Student: Which surface does this antibody Fv cover on its target, a bacterial bAvd-like domain-containing protein?

The target sequence is: MKESPLFAKSYDFIRWLIPQTVKFPRNQRFVVTERLQTTAMDFMECLYQATDKTQQTNALKQADIKLKQLRFYLRLSHDLTLLDTRRFEHASLLLEEVGRLLGGWCKSTV

The starting heavy chain (HC) and light chain (LC) are: VH: EVQLVESGGGLVQPGGSLRLSCAASGFTISKYEMHWVRQAPGKGLEWVGWIHPRWGVTNYADSVKGRFTISADTSKNTAYLQMNSLRAEDTAVYYCARVDLKLTSSGHLVFIITYWGQGTLVTVSS VL: DIQMTQSPSSLSASVGDRVTITCRASQDISILLAWYQQKPGKAPKLLIYSADDLQSGVPSRFSGSGSGTDFTLTISSLQPEDFATYYCQQALDYTVTFGQGTKVEIK

A model of the two together, with the target as the first chain:
Amino acid sequence: MKESPLFAKSYDFIRWLIPQTVKFPRNQRFVVTERLQTTAMDFMECLYQATDKTQQTNALKQADIKLKQLRFYLRLSHDLTLLDTRRFEHASLLLEEVGRLLGGWCKSTV
Amino acid sequence: EVQLVESGGGLVQPGGSLRLSCAASGFTISKYEMHWVRQAPGKGLEWVGWIHPRWGVTNYADSVKGRFTISADTSKNTAYLQMNSLRAEDTAVYYCARVDLKLTSSGHLVFIITYWGQGTLVTVSS
Amino acid sequence: DIQMTQSPSSLSASVGDRVTITCRASQDISILLAWYQQKPGKAPKLLIYSADDLQSGVPSRFSGSGSGTDFTLTISSLQPEDFATYYCQQALDYTVTFGQGTKVEIK
């Protein structure tokens, strides 16, 4: 499989995200960390499924939904003071690039 | 059974190049971060870099950035470390290693170096 | 970079002794710490991950504790096969760093 910027940037985001969510306070880790880690893994699974042409349209729709959920949980994490402003801005920049690349893929397949 | 076998080590002059191989069996490397870690004689462990073969993502230690390149051939289930502009301080046993995404007892995911190869010796000397 | 400092650098102990090795991180890494054992001439082997989770197949005499910046590896009753060097490793960053190692010698 050829590397694409979307897959590389998405993995970069997840590789950064997973350890950061383990730093959340213990009482928040069961709920907030679980949601962030699960949604991030589901997003990558959707991208992988989108490489199969028979699943591509639905997989890209699901990827977009997961990306929106990730943005929501990151904002919630910042609002709850689980991520400081610097880390939230870093995550937001990474997801902005992922979203731009995903949007490009979606346009090329509609 | 997971196995990692490094090869390609040997004696090389300063400024030279060498390519190490890490042949994997018992799993498909495309699904895992594959790391290189080195150990100078009588010294501790020093991380070199990693690749995720499926996604093509790489990261390198500052000490090797620009001189070393990690690659993979998923059809051969093998990772590679290309070492250029070698220096005496690059003399070490080079290990390849697989990182797993493990579940903690508290139910979280973490990235952990879990399996190691036996290593291959690189000596950089006149 | 996150620096990892181990103490002591080496120790000698008798079979049956309780051995304690410490690891200090230069910043808060929560529970994101692993311990490895390396016997002479062999590759490292994972003992403990996420500070206190024992890797499958590792004897129960090994245990880990700690959070934040201070971590401890304990061998409750040292055995002859535990002669080795032990390394801690921070798992927070995707750029990996190890402690300098602690050599355990059996008297």
């Amino acid at each position: 499989m050829k590397e694409s910027p979307l897959f590389a940037k998405s993995y970069d985001f997840i590789r950064w995200l997973i350890p950061q969510t383990v730093k959340f306070p213990r009482n928040q880790r069961f709920v907030v960390t679980e949601r962030l880690q699960t949604t991030a893994m589901d997003f990558m699974e959707c991208l992988y499924q989108a490489t199969d042409k028979t699943q591509q349209t639905n997989a890209l729709k699901q990827a977009d939904i997961k990306l929106k959920q990730l943005r929501f949980y990151l904002r919630l994490s910042h609002d709850l003071t689980l991520l400081d402003t610097r880390r939230f801005e870093h995550a937001s920049l990474l997801l902005e690039e992922v979203g731009r690349l995903l949007g490009g893929w979606c346009k090329s397949t509609v | 059974e997971v196995q990692l076998v490094e090869s390609g080590g040997g004696l090389v002059q300063p400024g030279g190049s060498l390519r190490l191989s890490c042949a994997a069996s018992g799993f498909t490397i495309s699904k895992y971060e594959m790391h290189w870690v080195r150990q100078a004689p009588g010294k501790g462990l020093e991380w070199v870099g990693w690749i995720h073969p499926r996604w093509g993502v790489t990261n390198y230690a500052d000490s090797v950035k620009g001189r070393f390149t990690i690659s993979a051939d998923t059809s051969k289930n093998t990772a590679y470390l290309q070492m250029n502009s070698l220096r005496a301080e690059d003399t070490a046993v080079y290990y390849c290693a697989r990182v797993d995404l493990k579940l903690t007892s508290s139910g979280h995911l973490v990235f952990i170096i879990t399996y190691w190869g036996q290593g291959t010796l690189v000596t950089v000397s006149s | 970079d996150i620096q990892m400092t181990q103490s002591p650098s080496s120790l000698s102990a008798s079979v049956g002794d309780r051995v304690t090795i410490t690891c200090r991180a230069s910043q808060d890494i929560s529970i994101l710490l692993a311990w490895y054992q390396q016997k002479p001439g062999k590759a490292p082997k994972l003992l403990i991950y996420s500070a206190d989770d024992l890797q499958s197949g590792v004897p129960s005499r090994f245990s880990g504790s700690g959070s934040g910046t201070d971590f401890t590896l304990t061998i409750s009753s040292l055995q002859p096969e535990d002669f080795a060097t032990y390394y801690c490793q921070q798992a927070l960053d995707y750029t990996v760093t190890f402690g300098q190692g602690t050599k355990v010698e059996i008297k």

Tutor: It covers a helical face mixing aromatic, aliphatic and charged side chains. All structures and binding changes here are computed, and none is confirmed by measurement. Numbering runs sequentially along each chain.

Student: The first step mutates HC W to L at position 55, in CDR-H2. The tryptophan rests against target F7, Y11 and M44. Can I order it without expecting to lose binding?

Tutor: Yes, predicted binding holds about steady. Leucine keeps F7 and Y11 and trades M44 for E3, while a few contacts elsewhere disappear. It apparently covers enough of this hydrophobic patch, but the starting design stays.

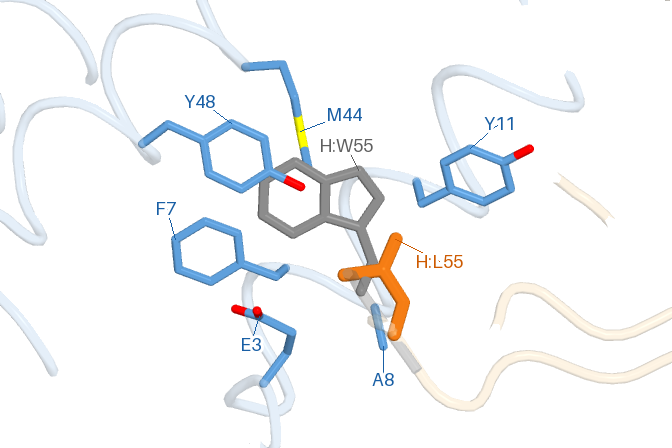
HC W to L at position 55 is shown with the old side chain gray, the new one orange, and target residues including F7, Y11 and M44 blue. Only one of the repeated predictions is pictured each time, with dashes for its possible hydrogen bonds; a bond that most other predictions lack is treated as absent in the text.

Student: LC I31, in CDR-L1, touches target V22. If I to F at position 31 were the only difference, would predicted binding stay the same?

Tutor: No, it would decrease. No reliable pose emerges, so crowding by the larger ring is only a guess. Isoleucine stays.

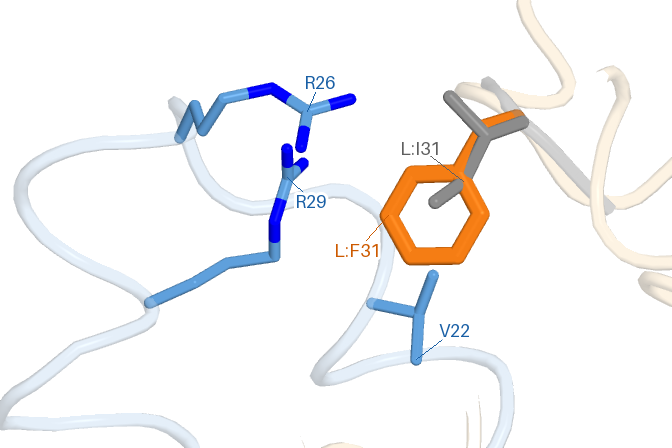
LC I to F at position 31 is shown with target V22, R26 and R29.

Student: In CDR-H3, HC L109 lies against target Q37 and hydrogen-bonds to it through its backbone, while HC F111 touches target R15 and I18. Do L to E at position 109 and F to P at position 111 make a weaker predicted binder?

Tutor: Yes, much weaker, with an uncertain pose, so both are dropped. Charge near a greasy surface or proline's constrained backbone could be responsible.

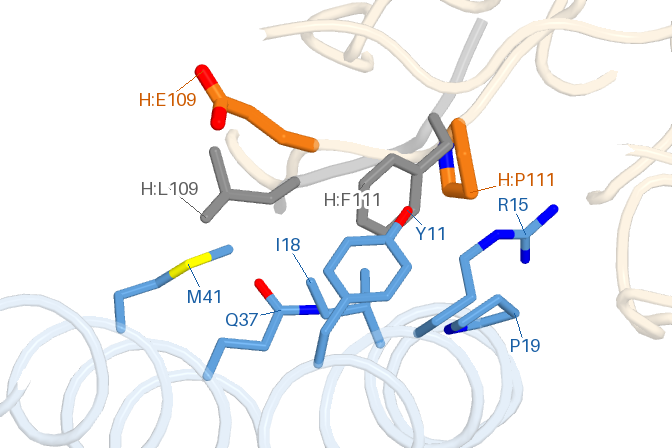
HC L to E at position 109 and F to P at position 111 are shown with target R15, I18, Q37 and M41.

Student: I'm curious whether changing those same residues, L to V at position 109 and F to T at position 111, leaves the target bound more firmly in the model.

Tutor: No, far less firmly, and neither is kept. The placement is again unreliable, though both substitutions remove hydrophobic bulk the loop may need.

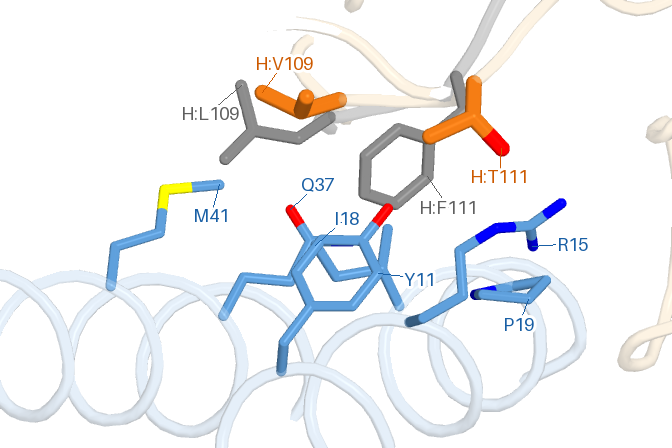
HC L to V at position 109 and F to T at position 111 are shown with target R15, I18, Q37 and M41.

Student: HC V110 only grazes target V22. Is V to K at position 110 predicted to be neutral?

Tutor: No, it's strongly detrimental, so valine stays. There is no dependable pose, and so light a contact explains little. Perhaps valine supports the loop's shape.

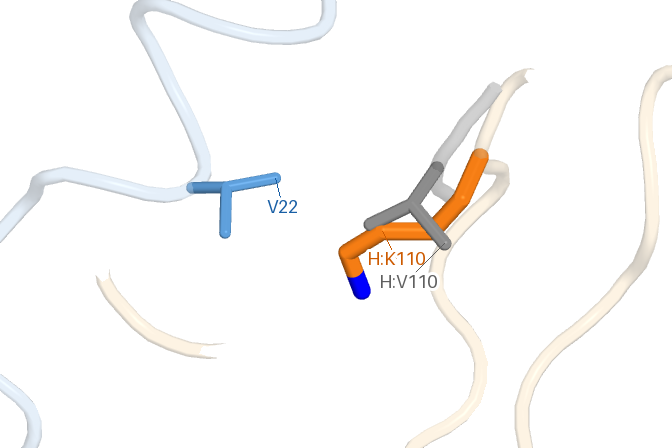
HC V to K at position 110 is shown with target V22.

Student: HC H108 touches target R29 and T33 and hydrogen-bonds to the R29 backbone. LC L32 touches target P19 and V22. Can I order HC H to W at position 108 with LC L to E at position 32 without expecting a loss?

Tutor: No, binding likely drops, and the pair is discarded. Without a trustworthy structure, I can't separate added bulk from a charge facing nonpolar residues.

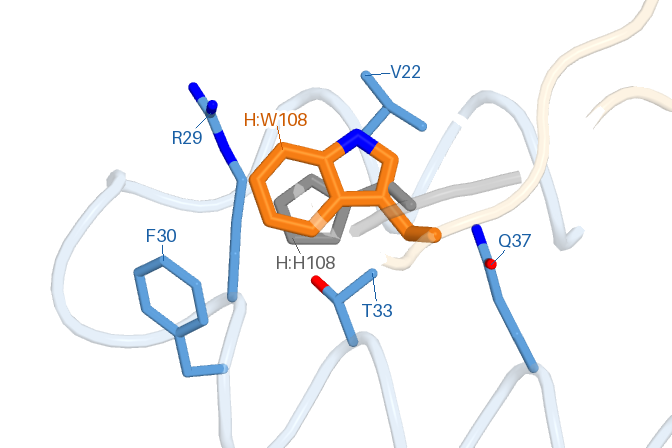
HC H to W at position 108 is shown with target R29 and T33.

Student: Take that histidine again, plus HC I112, which has no lasting target contact. With H to V at position 108 and I to V at position 112, would predicted binding remain the same?

Tutor: No, it would increase greatly, making this the best design so far. V108 touches target T33, but the histidine's hydrogen bond is gone, as is HC L109's packing against target Q37. These contacts don't explain the gain. The loop may settle better, through either mutation or both.

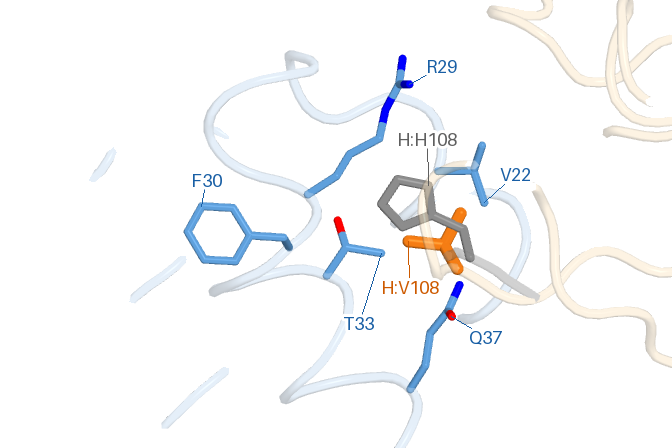
HC H to V at position 108 is shown with target R29, T33 and Q37.

Student: HC L109 now has just its backbone hydrogen bond to target Q37. Does L to F at position 109 weaken predicted binding?

Tutor: No, it strengthens it, and this becomes the best design so far. Phenylalanine keeps the bond and reaches target M41. Aromatic rings pack well against methionine, which probably accounts for the gain.

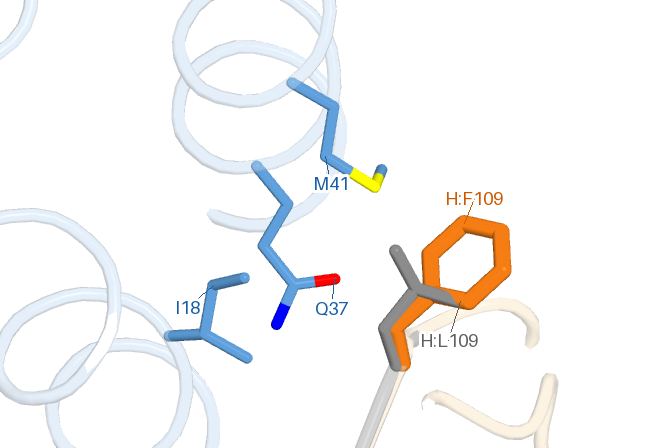
HC L to F at position 109 is shown with target I18, Q37 and M41.

Student: HC V108 sits against target R29 and T33 in this design, and HC F109 holds Q37 and M41. Would V to H at position 108 with F to I at position 109 bind more firmly in the model?

Tutor: No, far less firmly, so neither carries forward. Histidine touches target V22 and hydrogen-bonds to R29, but isoleucine merely brushes I18 and V22. Losing the hold on Q37 and M41 may matter, though both mutations are suspects.

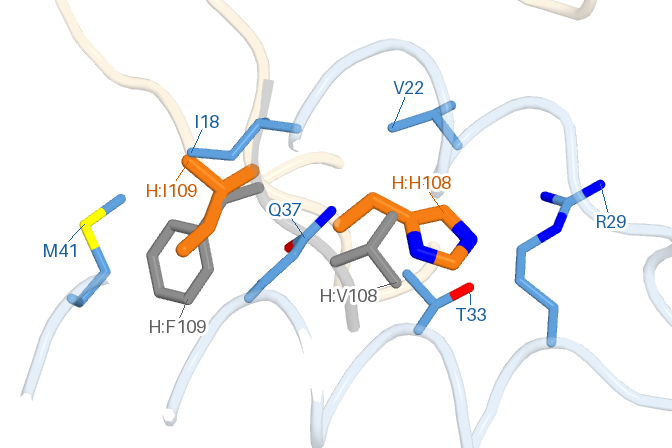
HC V to H at position 108 and F to I at position 109 are shown with target R29, T33, Q37 and M41.

Student: HC F111 currently covers target R15, I18 and P19. Is F to I at position 111 neutral in the predictions?

Tutor: No, it's very detrimental, so phenylalanine stays. Isoleucine keeps R15 and I18 but misses P19, and HC E33 stops packing against target Y11. A flat ring seems to fit across arginine and proline better than a branched chain does.

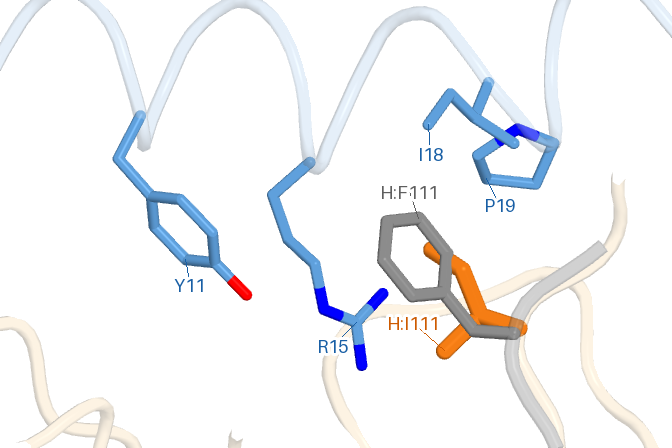
HC F to I at position 111 is shown with target R15, I18 and P19.

Student: HC W55 now touches target F7, Y11, M44 and Y48, with a backbone hydrogen bond to A8. HC L101 touches target I18 and M41. Can I order W to L at position 55 with L to V at position 101 and expect to keep binding?

Tutor: No, binding likely drops sharply, and both are set aside. L55 retains only F7 and Y11, and V101 scarcely reaches M41. Leucine at 55 is tolerated in the starting design, so shortening 101 may be the cause, but the background differs too.

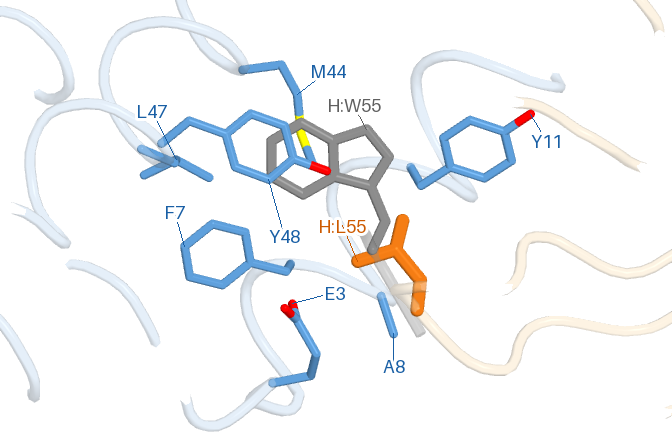
HC W to L at position 55 is shown with target F7, Y11, M44 and Y48.

Student: HC R54 leans on target Y48, and LC L32 on target P19 and V22. With HC R to V at position 54 and LC L to F at position 32, would predicted binding be unchanged?

Tutor: No, it would decrease greatly, so both originals stay. The pose is unresolved. Valine may fall short of Y48, or phenylalanine may crowd its site.

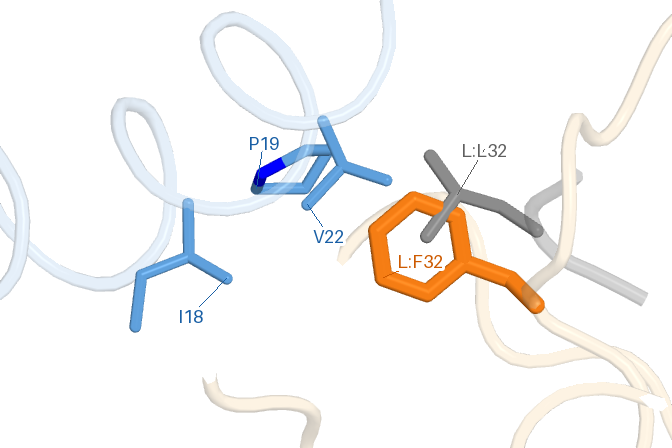
LC L to F at position 32 is shown with target I18, P19 and V22.

Student: HC V57 touches target A8 and Y11, and LC Y94, in CDR-L3, touches target R15. Do HC V to S at position 57 and LC Y to P at position 94 give a weaker predicted binder?

Tutor: No, a stronger one, now the best design so far. Both retain those contacts, and serine adds a hydrogen bond to target D12. That bond may help, as may proline stiffening its loop, but their shares are unknown.

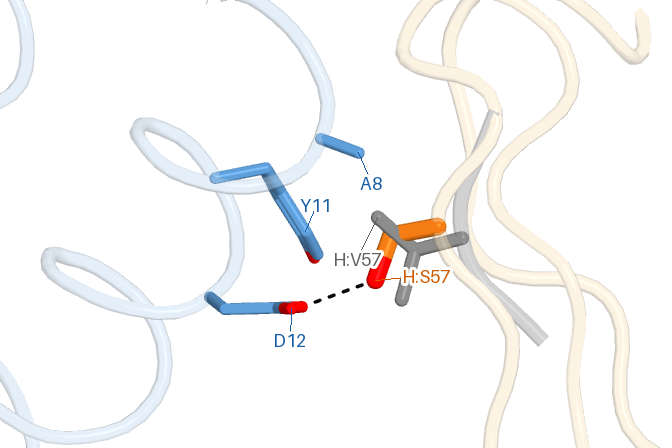
HC V to S at position 57 is shown with target A8, Y11 and D12.

Student: HC V108 still meets target R29 and T33, and HC F111 meets R15, I18 and P19. Do V to D at position 108 and F to Y at position 111 leave the target more firmly bound in the model?

Tutor: No, less firmly, so neither is kept. Aspartate touches V22 and forms a salt bridge with R29, and tyrosine preserves the ring's contacts. However, HC L101 loses target M41 and HC F109 loses its bond to target Q37, suggesting a loop shift that outweighs the salt bridge.

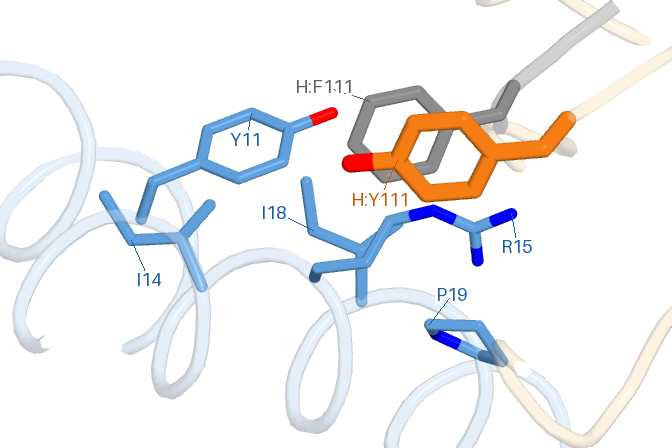
HC F to Y at position 111 is shown with target R15, I18 and P19.

Student: Which design is best overall?

Tutor: The one from step 13, with HC S57, V108, F109 and V112 and LC P94. It is predicted to bind far better than the start, with a confidently modelled interface.

Its sequences are: VH: EVQLVESGGGLVQPGGSLRLSCAASGFTISKYEMHWVRQAPGKGLEWVGWIHPRWGSTNYADSVKGRFTISADTSKNTAYLQMNSLRAEDTAVYYCARVDLKLTSSGVFVFVITYWGQGTLVTVSS VL: DIQMTQSPSSLSASVGDRVTITCRASQDISILLAWYQQKPGKAPKLLIYSADDLQSGVPSRFSGSGSGTDFTLTISSLQPEDFATYYCQQALDPTVTFGQGTKVEIK

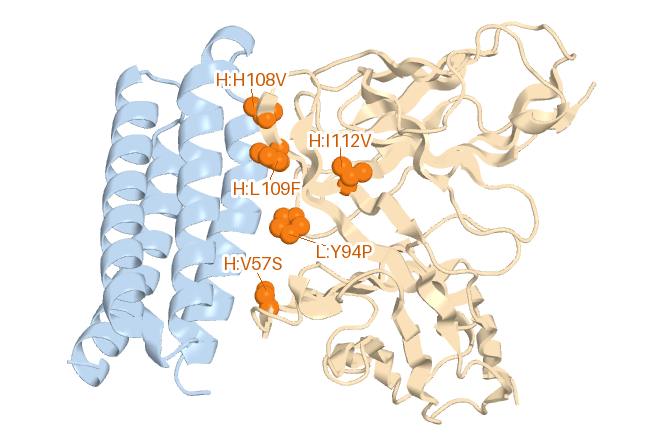
The final complex shows the target pale blue, the binder pale orange and the changed side chains as orange spheres.

Student: What does this target want from a binder?

Tutor: The predictions favor hydrophobic coverage with a few well-placed polar groups. HC E33, W50, H52 and W55 surround target Y11, with E33 also pairing with R15. In CDR-H3, the clearest preferences are phenylalanine at HC 109, against target M41, and at HC 111, across target R15, I18 and P19. Aliphatic LC I31 and L32 suit target V22.

With less certainty, since the evidence comes from paired mutations, they favor HC leucine at 101, valine at 108 and 112, and serine at 57 near target D12, along with LC proline at 94. They argue against shrinking HC F111, putting lysine at HC 110, enlarging LC I31 to phenylalanine, or gaining a polar contact with target R29 at the expense of Q37 and M41.